Side-chain swaps in an antibody Fv against a phage head-closure protein

The target was a head-closure protein, or possibly one domain of it, from an unclassified member of the Caudoviricetes, the tailed phages. Its modelled site consisted mostly of strands, including two near the N-terminus, together with the short loop joining that pair.

Target sequence: MSRITAEYIQTYGNYYDNISIVPDAGVTVKVEAYTGTEWVEDSKSPMTESGTVFARNTTLRLTPTGGGAWVGDGQGGE

Starting Fv, with heavy (HC) and light (LC) variable domains: VH: QVQLVQSGAEVKKPGASVKVSCKASGYTFTNYLIHWVRQAPGQGLEWMGYILIVAGITKYNEKFKGKATMTSDTSASTAYMELSSLRSDDTAVYYCARQNIFTNYLAYWGQGTTVTVSS VL: DIVMTQSPSTLSASVGDRVTITCKASQSVDMSLAWYQQKPGKAPKLLISDASTLQSGVPSRFSGSGSGTEFTLTISSLQPDDFATYFCQQTYSTPYTFGQGTKLEIK

Computed backbone of the complex, before any changes:
């Protein structure tokens, strides 16, 4: 996993089904997906506890508030 | 292997504009942000901003708003940065760079493009 | 903007020396700090991410430590290839600011 403390944007291809997000205690992570015209908040957003969000063929914007969060893939690695 | 190959050195007069290119290979171009970083002679590195290639959405360091314009051509796997109304203090090396997945750290860099602004 | 201040600005050392370069942030950047190496005429090379995570292919004599406002890059036994300029960068908040650089010179 890698740490984010600021806005993080990534486009995921077919290799990724989900990504893992692990907020620090007291941290909220806003999760948004790009629809091609606008950013739409994911149904799991805002995240205050560890979880996964759907990422396959998706552009995600992750915005931590109140500190940092850990981000990784749910495939074979983290 | 990931490569970012930039256009060649430019010499410009004050008031002109310049467009620097950054051609990407070895990965899916639309999957990553492209960042731009400048380095003036004898000075440190300055983060200028990024472009989200898939959408053409940009974020600029406030210092460079109105000076720099970041664009891309996805069919050519190429990012661009245009500098307008050049002044002598725009003389610098300009780098494009790409982050690793899951990070905001710049793991892959172009070779740099020297822009010289002189009368 | 978060100001990153490196010290020293220039460091003279010999092959085999242990060297330490420091980076101080004007406010906490948590662990969101990178170290880059740059040789003349070349692009910067990422050495360390997340304050202490060594990048693939970077020699184990490089190490990073710190959190919050104070960070160090250490080279345990200086080699000829290590004479370069070193930059820290915070990625805690935009703009992602760099330190002014530390030039490591052969003595």
């Amino acid at each position: 996993m890698s740490r984010i403390t600021a806005e993080y944007i990534q486009t995921y291809g077919n290799y990724y089904d989900n990504i893992s997000i692990v907020p620090d205690a007291g941290v909220t992570v806003k999760v948004e997906a790009y629809t091609g015209t606008e950013w739409v908040e994911d149904s799991k957003s805002p995240m205050t506890e560890s979880g996964t969000v759907f990422a396959r063929n998706t552009t995600l914007r992750l915005t931590p508030t109140g500190g940092g969060a850990w981000v990784g893939d749910g495939q074979g690695g983290e | 292997q990931v490569q970012l190959v930039q256009s060649g050195a430019e010499v410009k007069k004050p008031g002109a504009s310049v467009k620097v290119s950054c051609k990407a290979s070895g990965y899916t171009f639309t999957n990553y942000l492209i960042h731009w970083v400048r380095q003036a002679p004898g000075q440190g590195l300055e983060w200028m901003g990024y472009i989200l290639i898939v959408a053409g959405i940009t974020k600029y360091n406030e210092k460079f708003k109105g000076k720099a314009t970041m664009t891309s051509d996805t069919s050519a796997s190429t990012a661009y940065m245009e500098l307008s109304s050049l002044r002598s203090d725009d003389t610098a090396v300009y780098y494009c760079a790409r982050q690793n997945i899951f990070t905001n750290y710049l793991a892959y860099w172009g070779q740099g493009t020297t822009v010289t602004v002189s009368s | 903007d978060i100001v990153m201040t490196q010290s020293p600005s220039t460091l003279s050392a010999s092959v085999g020396d242990r060297v330490t370069i420091t980076c101080k942030a004007s406010q906490s950047v948590d662990m969101s700090l990178a170290w880059y190496q740059q040789k003349p005429g070349k692009a910067p090379k990422l050495l360390i991410s997340d304050a202490s995570t060594l990048q693939s292919g970077v020699p184990s004599r490089f190490s990073g430590s710190g959190s919050g406002t104070e960070f160090t890059l250490t080279i345990s036994s200086l080699q000829p290839d290590d004479f370069a300029t070193y930059f820290c960068q915070q990625t805690y908040s935009t703009p992602y600011t760099f330190g002014q650089g530390t030039k490591l010179e052969i003595k």

Every statement about binding here rests on computed structures and outcomes, not on experiments. Numbering is sequential along each chain, and residues without an HC or LC label belong to the target.

In the starting model, the HC loops lay along E7 to Y12 and reached outlying aromatic residues such as Y16, Y34 and W39, while the LC met R3 and T5. Each design made one swap in the parent sequence, meaning the best-ranked sequence up to that point, and was compared with it.

1. LC S32->G was predicted to diminish binding. In the parent sequence, this CDR-L1 serine formed a hydrogen bond with T5 in the target's short loop. Glycine has no hydroxyl to offer and makes a backbone more flexible, and either effect may explain why the design could not be placed reliably on the target. Serine was retained.

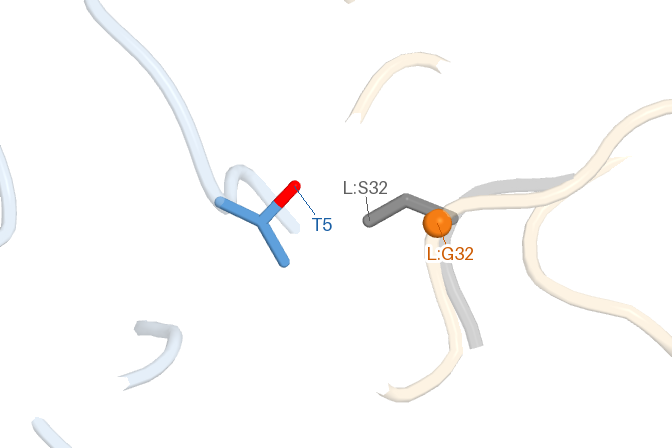
LC S32->G is shown beside T5, with the old side chain in gray, the new residue in orange and the target's residues in blue. Dashes in these pictures mark polar contacts in a single prediction; the text counts only contacts that most of the models share.

2. LC D50->S, in CDR-L2, was predicted to be harmless but brought no advantage. The aspartate had only grazed S2 and R3, and the serine grazed R3, while a hydrogen bond appeared elsewhere between HC Q99 and the I9 backbone. The negative charge apparently contributed little, despite the nearby arginine. The swap was not carried forward.

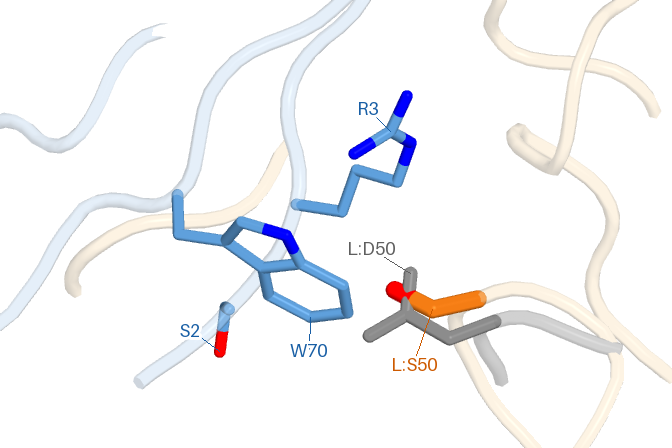
LC D50->S is shown with S2, R3 and W70 of the target.

3. With HC L33->T, the Fv was far less likely to bind, by the model. The CDR-H1 leucine had rested against I9, a hydrophobic strand residue also contacted by HC Y50 and HC L52. Threonine is shorter and more polar, so it probably left this nonpolar cluster incomplete. No dependable arrangement of the complex emerged, and leucine stayed.

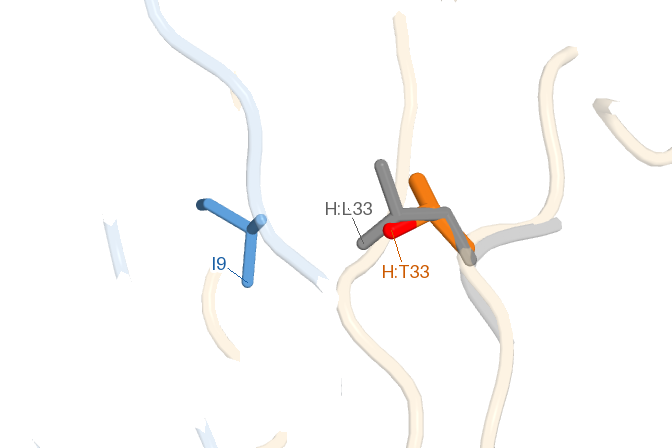
HC L33->T is drawn next to target residue I9.

4. HC N31->D was predicted to be very harmful. The CDR-H1 asparagine had lain against T11 and used its backbone to form hydrogen bonds with Q10 and the T11 backbone. Aspartate is nearly the same shape and could in principle keep those bonds, yet the design's position on the target became uncertain. A negative charge may have been costly to shelter against this uncharged stretch of strand.

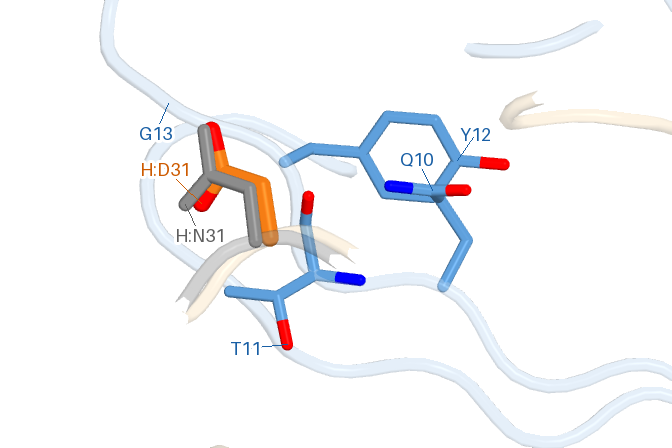
HC N31->D, laid onto the pose of the parent sequence, appears with Q10, T11, Y12 and G13.

5. At the next CDR-H1 position, HC Y32->S was predicted to diminish binding sharply. The tyrosine had leaned on Q10, whereas the serine design had no well-defined binding geometry. An aromatic ring offers a broad surface to a glutamine side chain, and serine was presumably too small to replace it, even though both residues carry a hydroxyl.

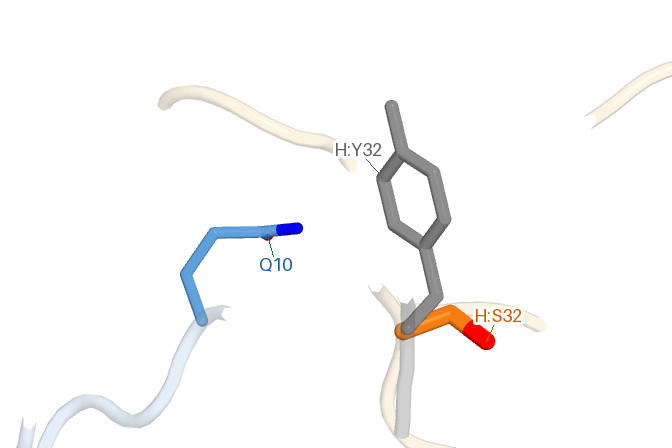
HC Y32->S is overlaid on the pose of the parent sequence, beside Q10.

6. HC F102->L made binding much less likely, by the model. This CDR-H3 phenylalanine had nestled among Y12, Y16, I19, V71, G72 and D73, with its backbone hydrogen-bonded to Y8. Leucine kept the hydrophobic character, but the design did not settle convincingly on the target. The pocket, partly lined with tyrosines, seemed to need the size and flat face of a ring.

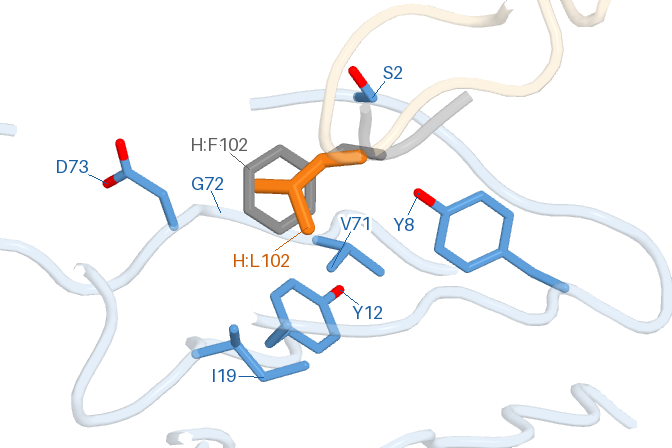
HC F102->L is shown among Y8, Y12, I19, V71, G72 and D73.

7. LC M31->I was predicted to boost binding. Both the old and new CDR-L1 side chains lay against R3, so the contacts did not explain the gain. One possibility is that isoleucine, branched and less flexible than methionine, gave up less freedom on meeting the aliphatic part of the arginine. This design became the parent sequence.

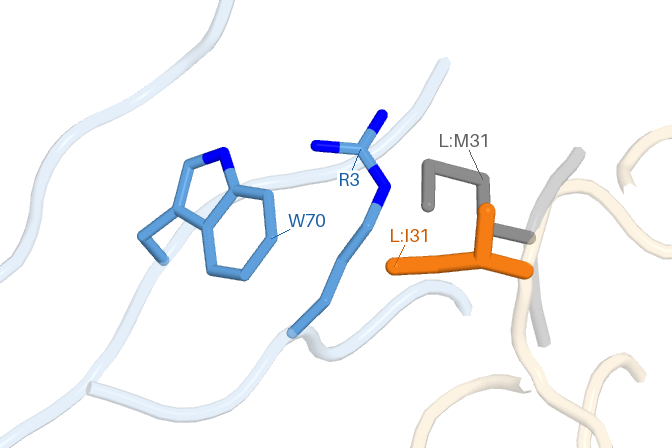
LC M31->I is drawn with target residues R3 and W70.

8. HC T103->S left predicted binding about the same. Either residue at this CDR-H3 position made only glancing contact with S2 and Y8, and the serine design also showed the hydrogen bond from HC Q99 to the I9 backbone. Serine keeps the hydroxyl of threonine and lacks its methyl group, which suggested that the methyl was dispensable. The parent sequence kept threonine.

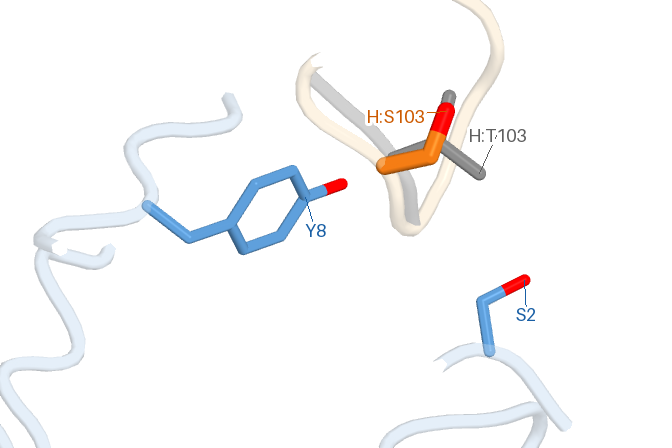
HC T103->S appears alongside S2 and Y8.

9. For LC D30->H, the prediction was a large loss of binding. The CDR-L1 aspartate had formed a salt bridge with R3 and sat against both R3 and T5. Histidine is bulkier and mostly neutral, so it probably could not replace that pairing with a positively charged side chain. The model gave no trustworthy placement, and aspartate remained.

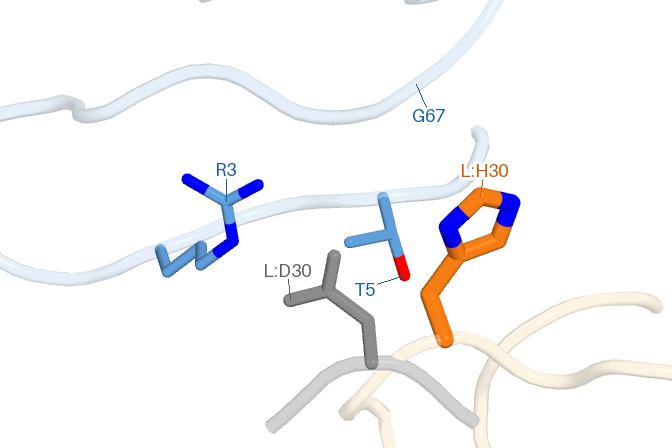
LC D30->H is shown with R3, T5 and G67.

10. HC F102->I was predicted to be strongly harmful. In the parent sequence, the ring fitted against Y12, Y16, I19, V71 and G72, but with isoleucine the complex was poorly defined. Two aliphatic side chains with different branching had now fared badly here, strengthening the inference that hydrophobicity alone did not satisfy this pocket.

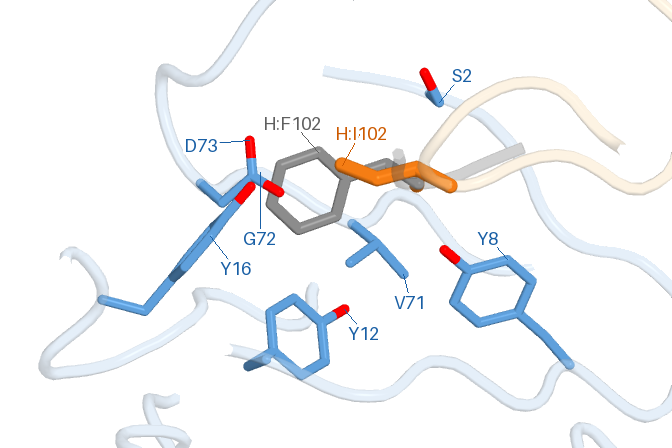
HC F102->I is drawn amid Y8, Y12, Y16, V71, G72 and D73.

11. The design carrying HC N104->G was far less likely to bind, by the model. The CDR-H3 asparagine had made a hydrogen bond to the backbone of E7, where the target's loop runs into a strand. Glycine removed the amide and may also have loosened the loop that presents HC F102. Without a reliable structure for this design, the two explanations could not be separated.

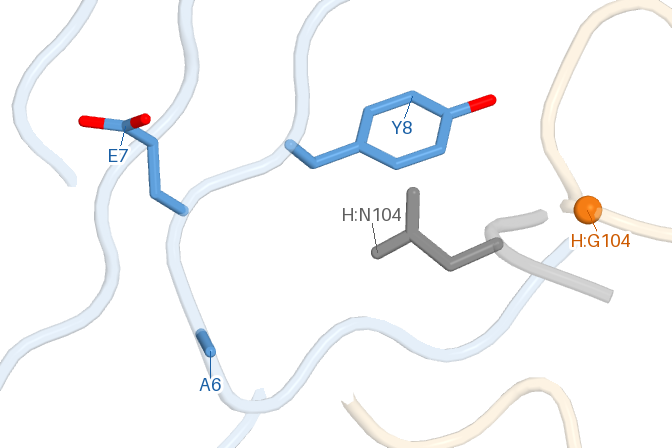
HC N104->G is shown near A6, E7 and Y8.

12. LC Y92->W, in CDR-L3, was predicted to diminish binding. Tryptophan preserved the tyrosine's contact with T5 and also reached G67, so no lost contact accounted for the result. The larger ring may simply have fitted less comfortably beside the target's loop. Touching more of the target did not make a better design, and tyrosine was kept.

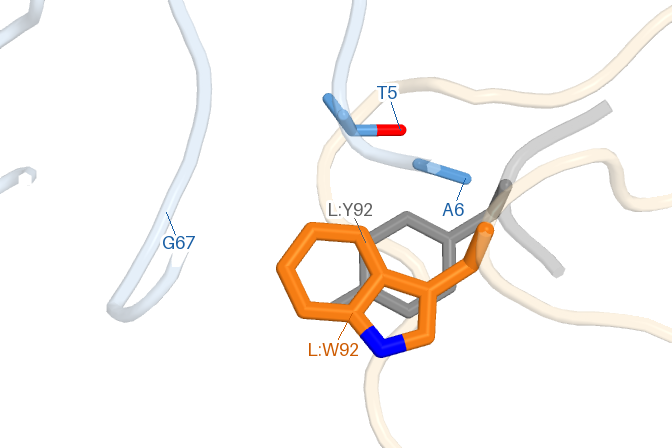
LC Y92->W appears with T5, A6 and G67.

13. HC T103->V was predicted to diminish binding greatly. Valine brushed S2 and Y8 just as threonine had, leaving no clue in the contacts. The two side chains are close in shape, but valine has a methyl in place of the hydroxyl. Since serine had been tolerated, the hydroxyl was the likely requirement, perhaps for supporting the shape of CDR-H3 or interacting with water.

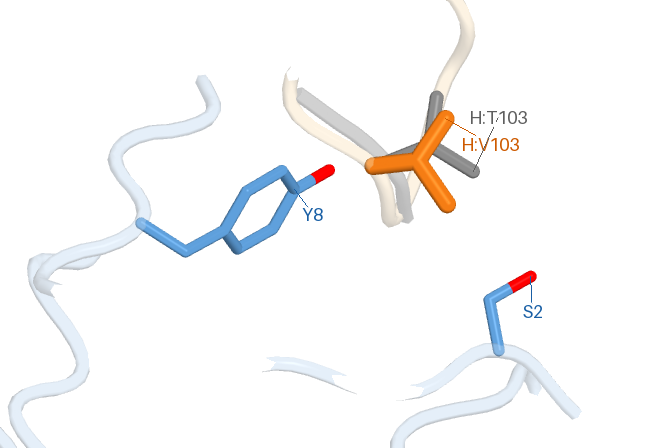
HC T103->V is drawn beside S2 and Y8.

14. By the model, HC N31->S made the Fv less likely to bind. Serine retained the backbone hydrogen bonds to Q10 and T11 and still lay against T11, so the cause was not evident from the contacts. Together with the larger penalty for aspartate, the result suggested that a neutral amide suited this position better than either a smaller side chain or a negative charge.

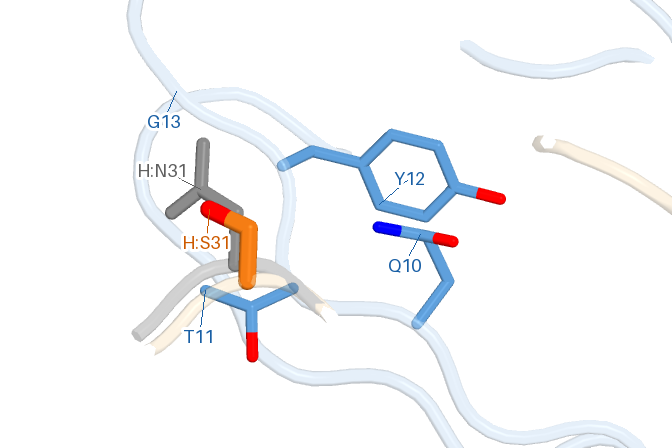
HC N31->S is shown along Q10, T11, Y12 and G13.

15. LC D30->E was predicted to be severely harmful. Glutamate preserved the charge that had paired with R3, yet the model could not position the design with any certainty. Its extra methylene may have carried the carboxylate beyond the spot where aspartate fitted against R3 and T5. Read alongside the histidine swap, this pointed to a need for short reach, probably as well as negative charge.

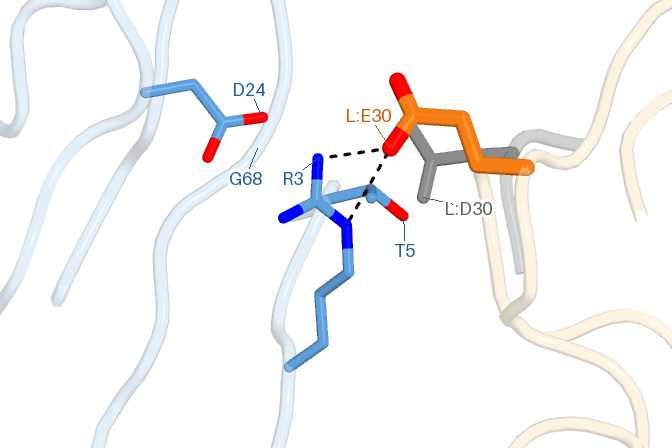
LC D30->E is drawn with target residues R3, T5, D24 and G68.

16. LC T94->Y was predicted to be helpful. The CDR-L3 threonine had made no consistent contact with the target, whereas tyrosine lay against E7 and formed a hydrogen bond with it. The longer side chain apparently spanned a gap, bringing both a ring surface and a hydrogen-bond donor to the loop glutamate. The swap joined LC I31 in the parent sequence.

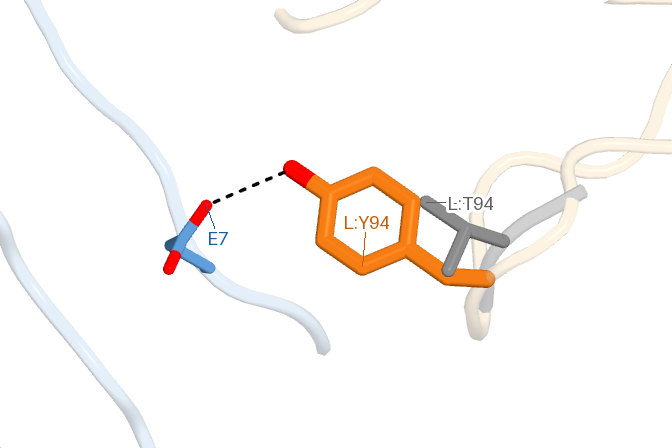
LC T94->Y is shown next to E7.

17. With HC N104->H, binding was predicted to diminish. The asparagine's hydrogen bond to the E7 backbone gave way to one from histidine to the I9 backbone, along with contact with Y8. Elsewhere, HC Q99 gained a hydrogen bond to Q10, and LC Y94 switched its bond from the E7 side chain to the E7 backbone. These replacements may explain why histidine cost less than glycine had, although asparagine still seemed the better fit and was retained.

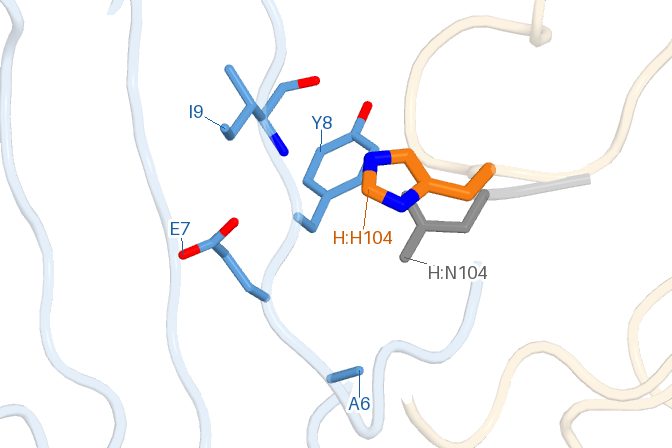
HC N104->H appears with A6, E7, Y8 and I9.

18. LC Y96->F was predicted to boost binding greatly. The CDR-L3 tyrosine had only skimmed E7, whereas phenylalanine settled against A6. Its neighbours adjusted too: the LC Y92 backbone gained a hydrogen bond to T5, and LC Y94 met A6 and moved its hydrogen bond from the E7 side chain to the E7 backbone. Removing the hydroxyl plausibly let CDR-L3 close around the small, nonpolar alanine without burying a polar group. The swap was kept.

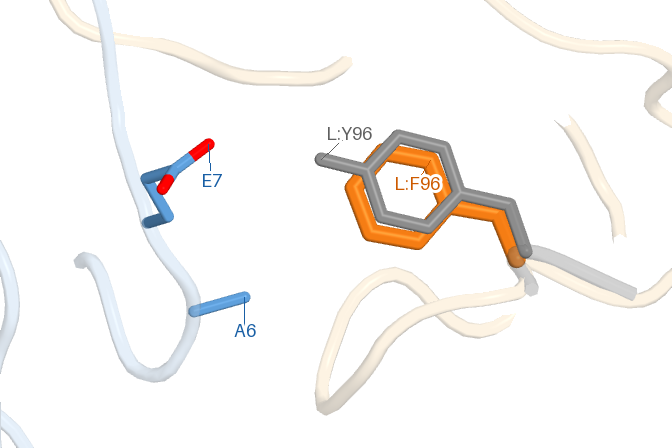
LC Y96->F is drawn beside A6 and E7.

The best design overall combined LC M31->I, LC T94->Y and LC Y96->F with an unchanged HC. It was far more likely to bind than the starting Fv, by the model, and its interface was predicted with confidence.

Final Fv: VH: QVQLVQSGAEVKKPGASVKVSCKASGYTFTNYLIHWVRQAPGQGLEWMGYILIVAGITKYNEKFKGKATMTSDTSASTAYMELSSLRSDDTAVYYCARQNIFTNYLAYWGQGTTVTVSS VL: DIVMTQSPSTLSASVGDRVTITCKASQSVDISLAWYQQKPGKAPKLLISDASTLQSGVPSRFSGSGSGTEFTLTISSLQPDDFATYFCQQTYSYPFTFGQGTKLEIK

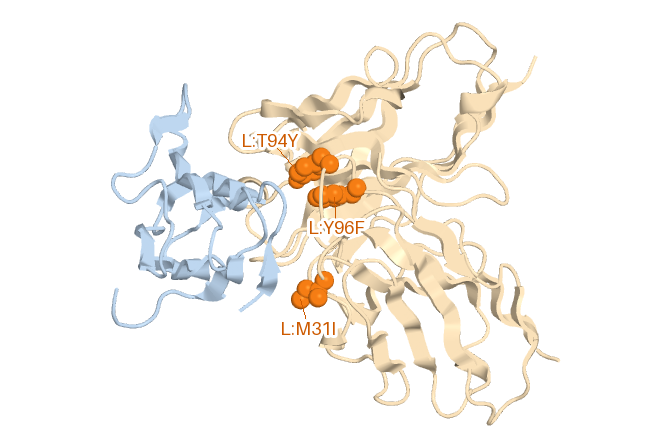
The whole final complex is shown with the target in pale blue, the Fv in pale orange and the side chains from LC M31->I, LC T94->Y and LC Y96->F as orange spheres.

Against this target's strands, the predictions favored large side chains supported by well-placed polar groups. HC F102 supplied an aromatic ring to the pocket around Y12, Y16, I19 and V71, HC L33 gave I9 a hydrophobic partner, and HC Y32 covered Q10. Asparagine was preferred at HC 31, beside T11, and at HC 104, where it bonded to the E7 backbone, while HC 103 appeared to need a hydroxyl. CDR-H2 added contacts with E7, I9, Y34, W39 and T59, but its preferences were not tested.

Around R3 and the loop from T5 to E7, the predictions favored a short acid at LC 30, serine at LC 32, and isoleucine at LC 31, which touched both R3 and W70 in the final model. CDR-L3 did best with aromatic residues along that loop: tyrosine at LC 92 and LC 94, and phenylalanine at LC 96 against A6. The predictions argued against shrinking the contacting side chains of CDR-H1, putting glycine in place of hydrogen-bonding residues, placing an acid at HC 31 or enlarging the ring at LC 92. They also warned against trusting a swap because it looked conservative, since leucine at HC 102, valine at HC 103 and glutamate at LC 30 were each predicted to be very harmful.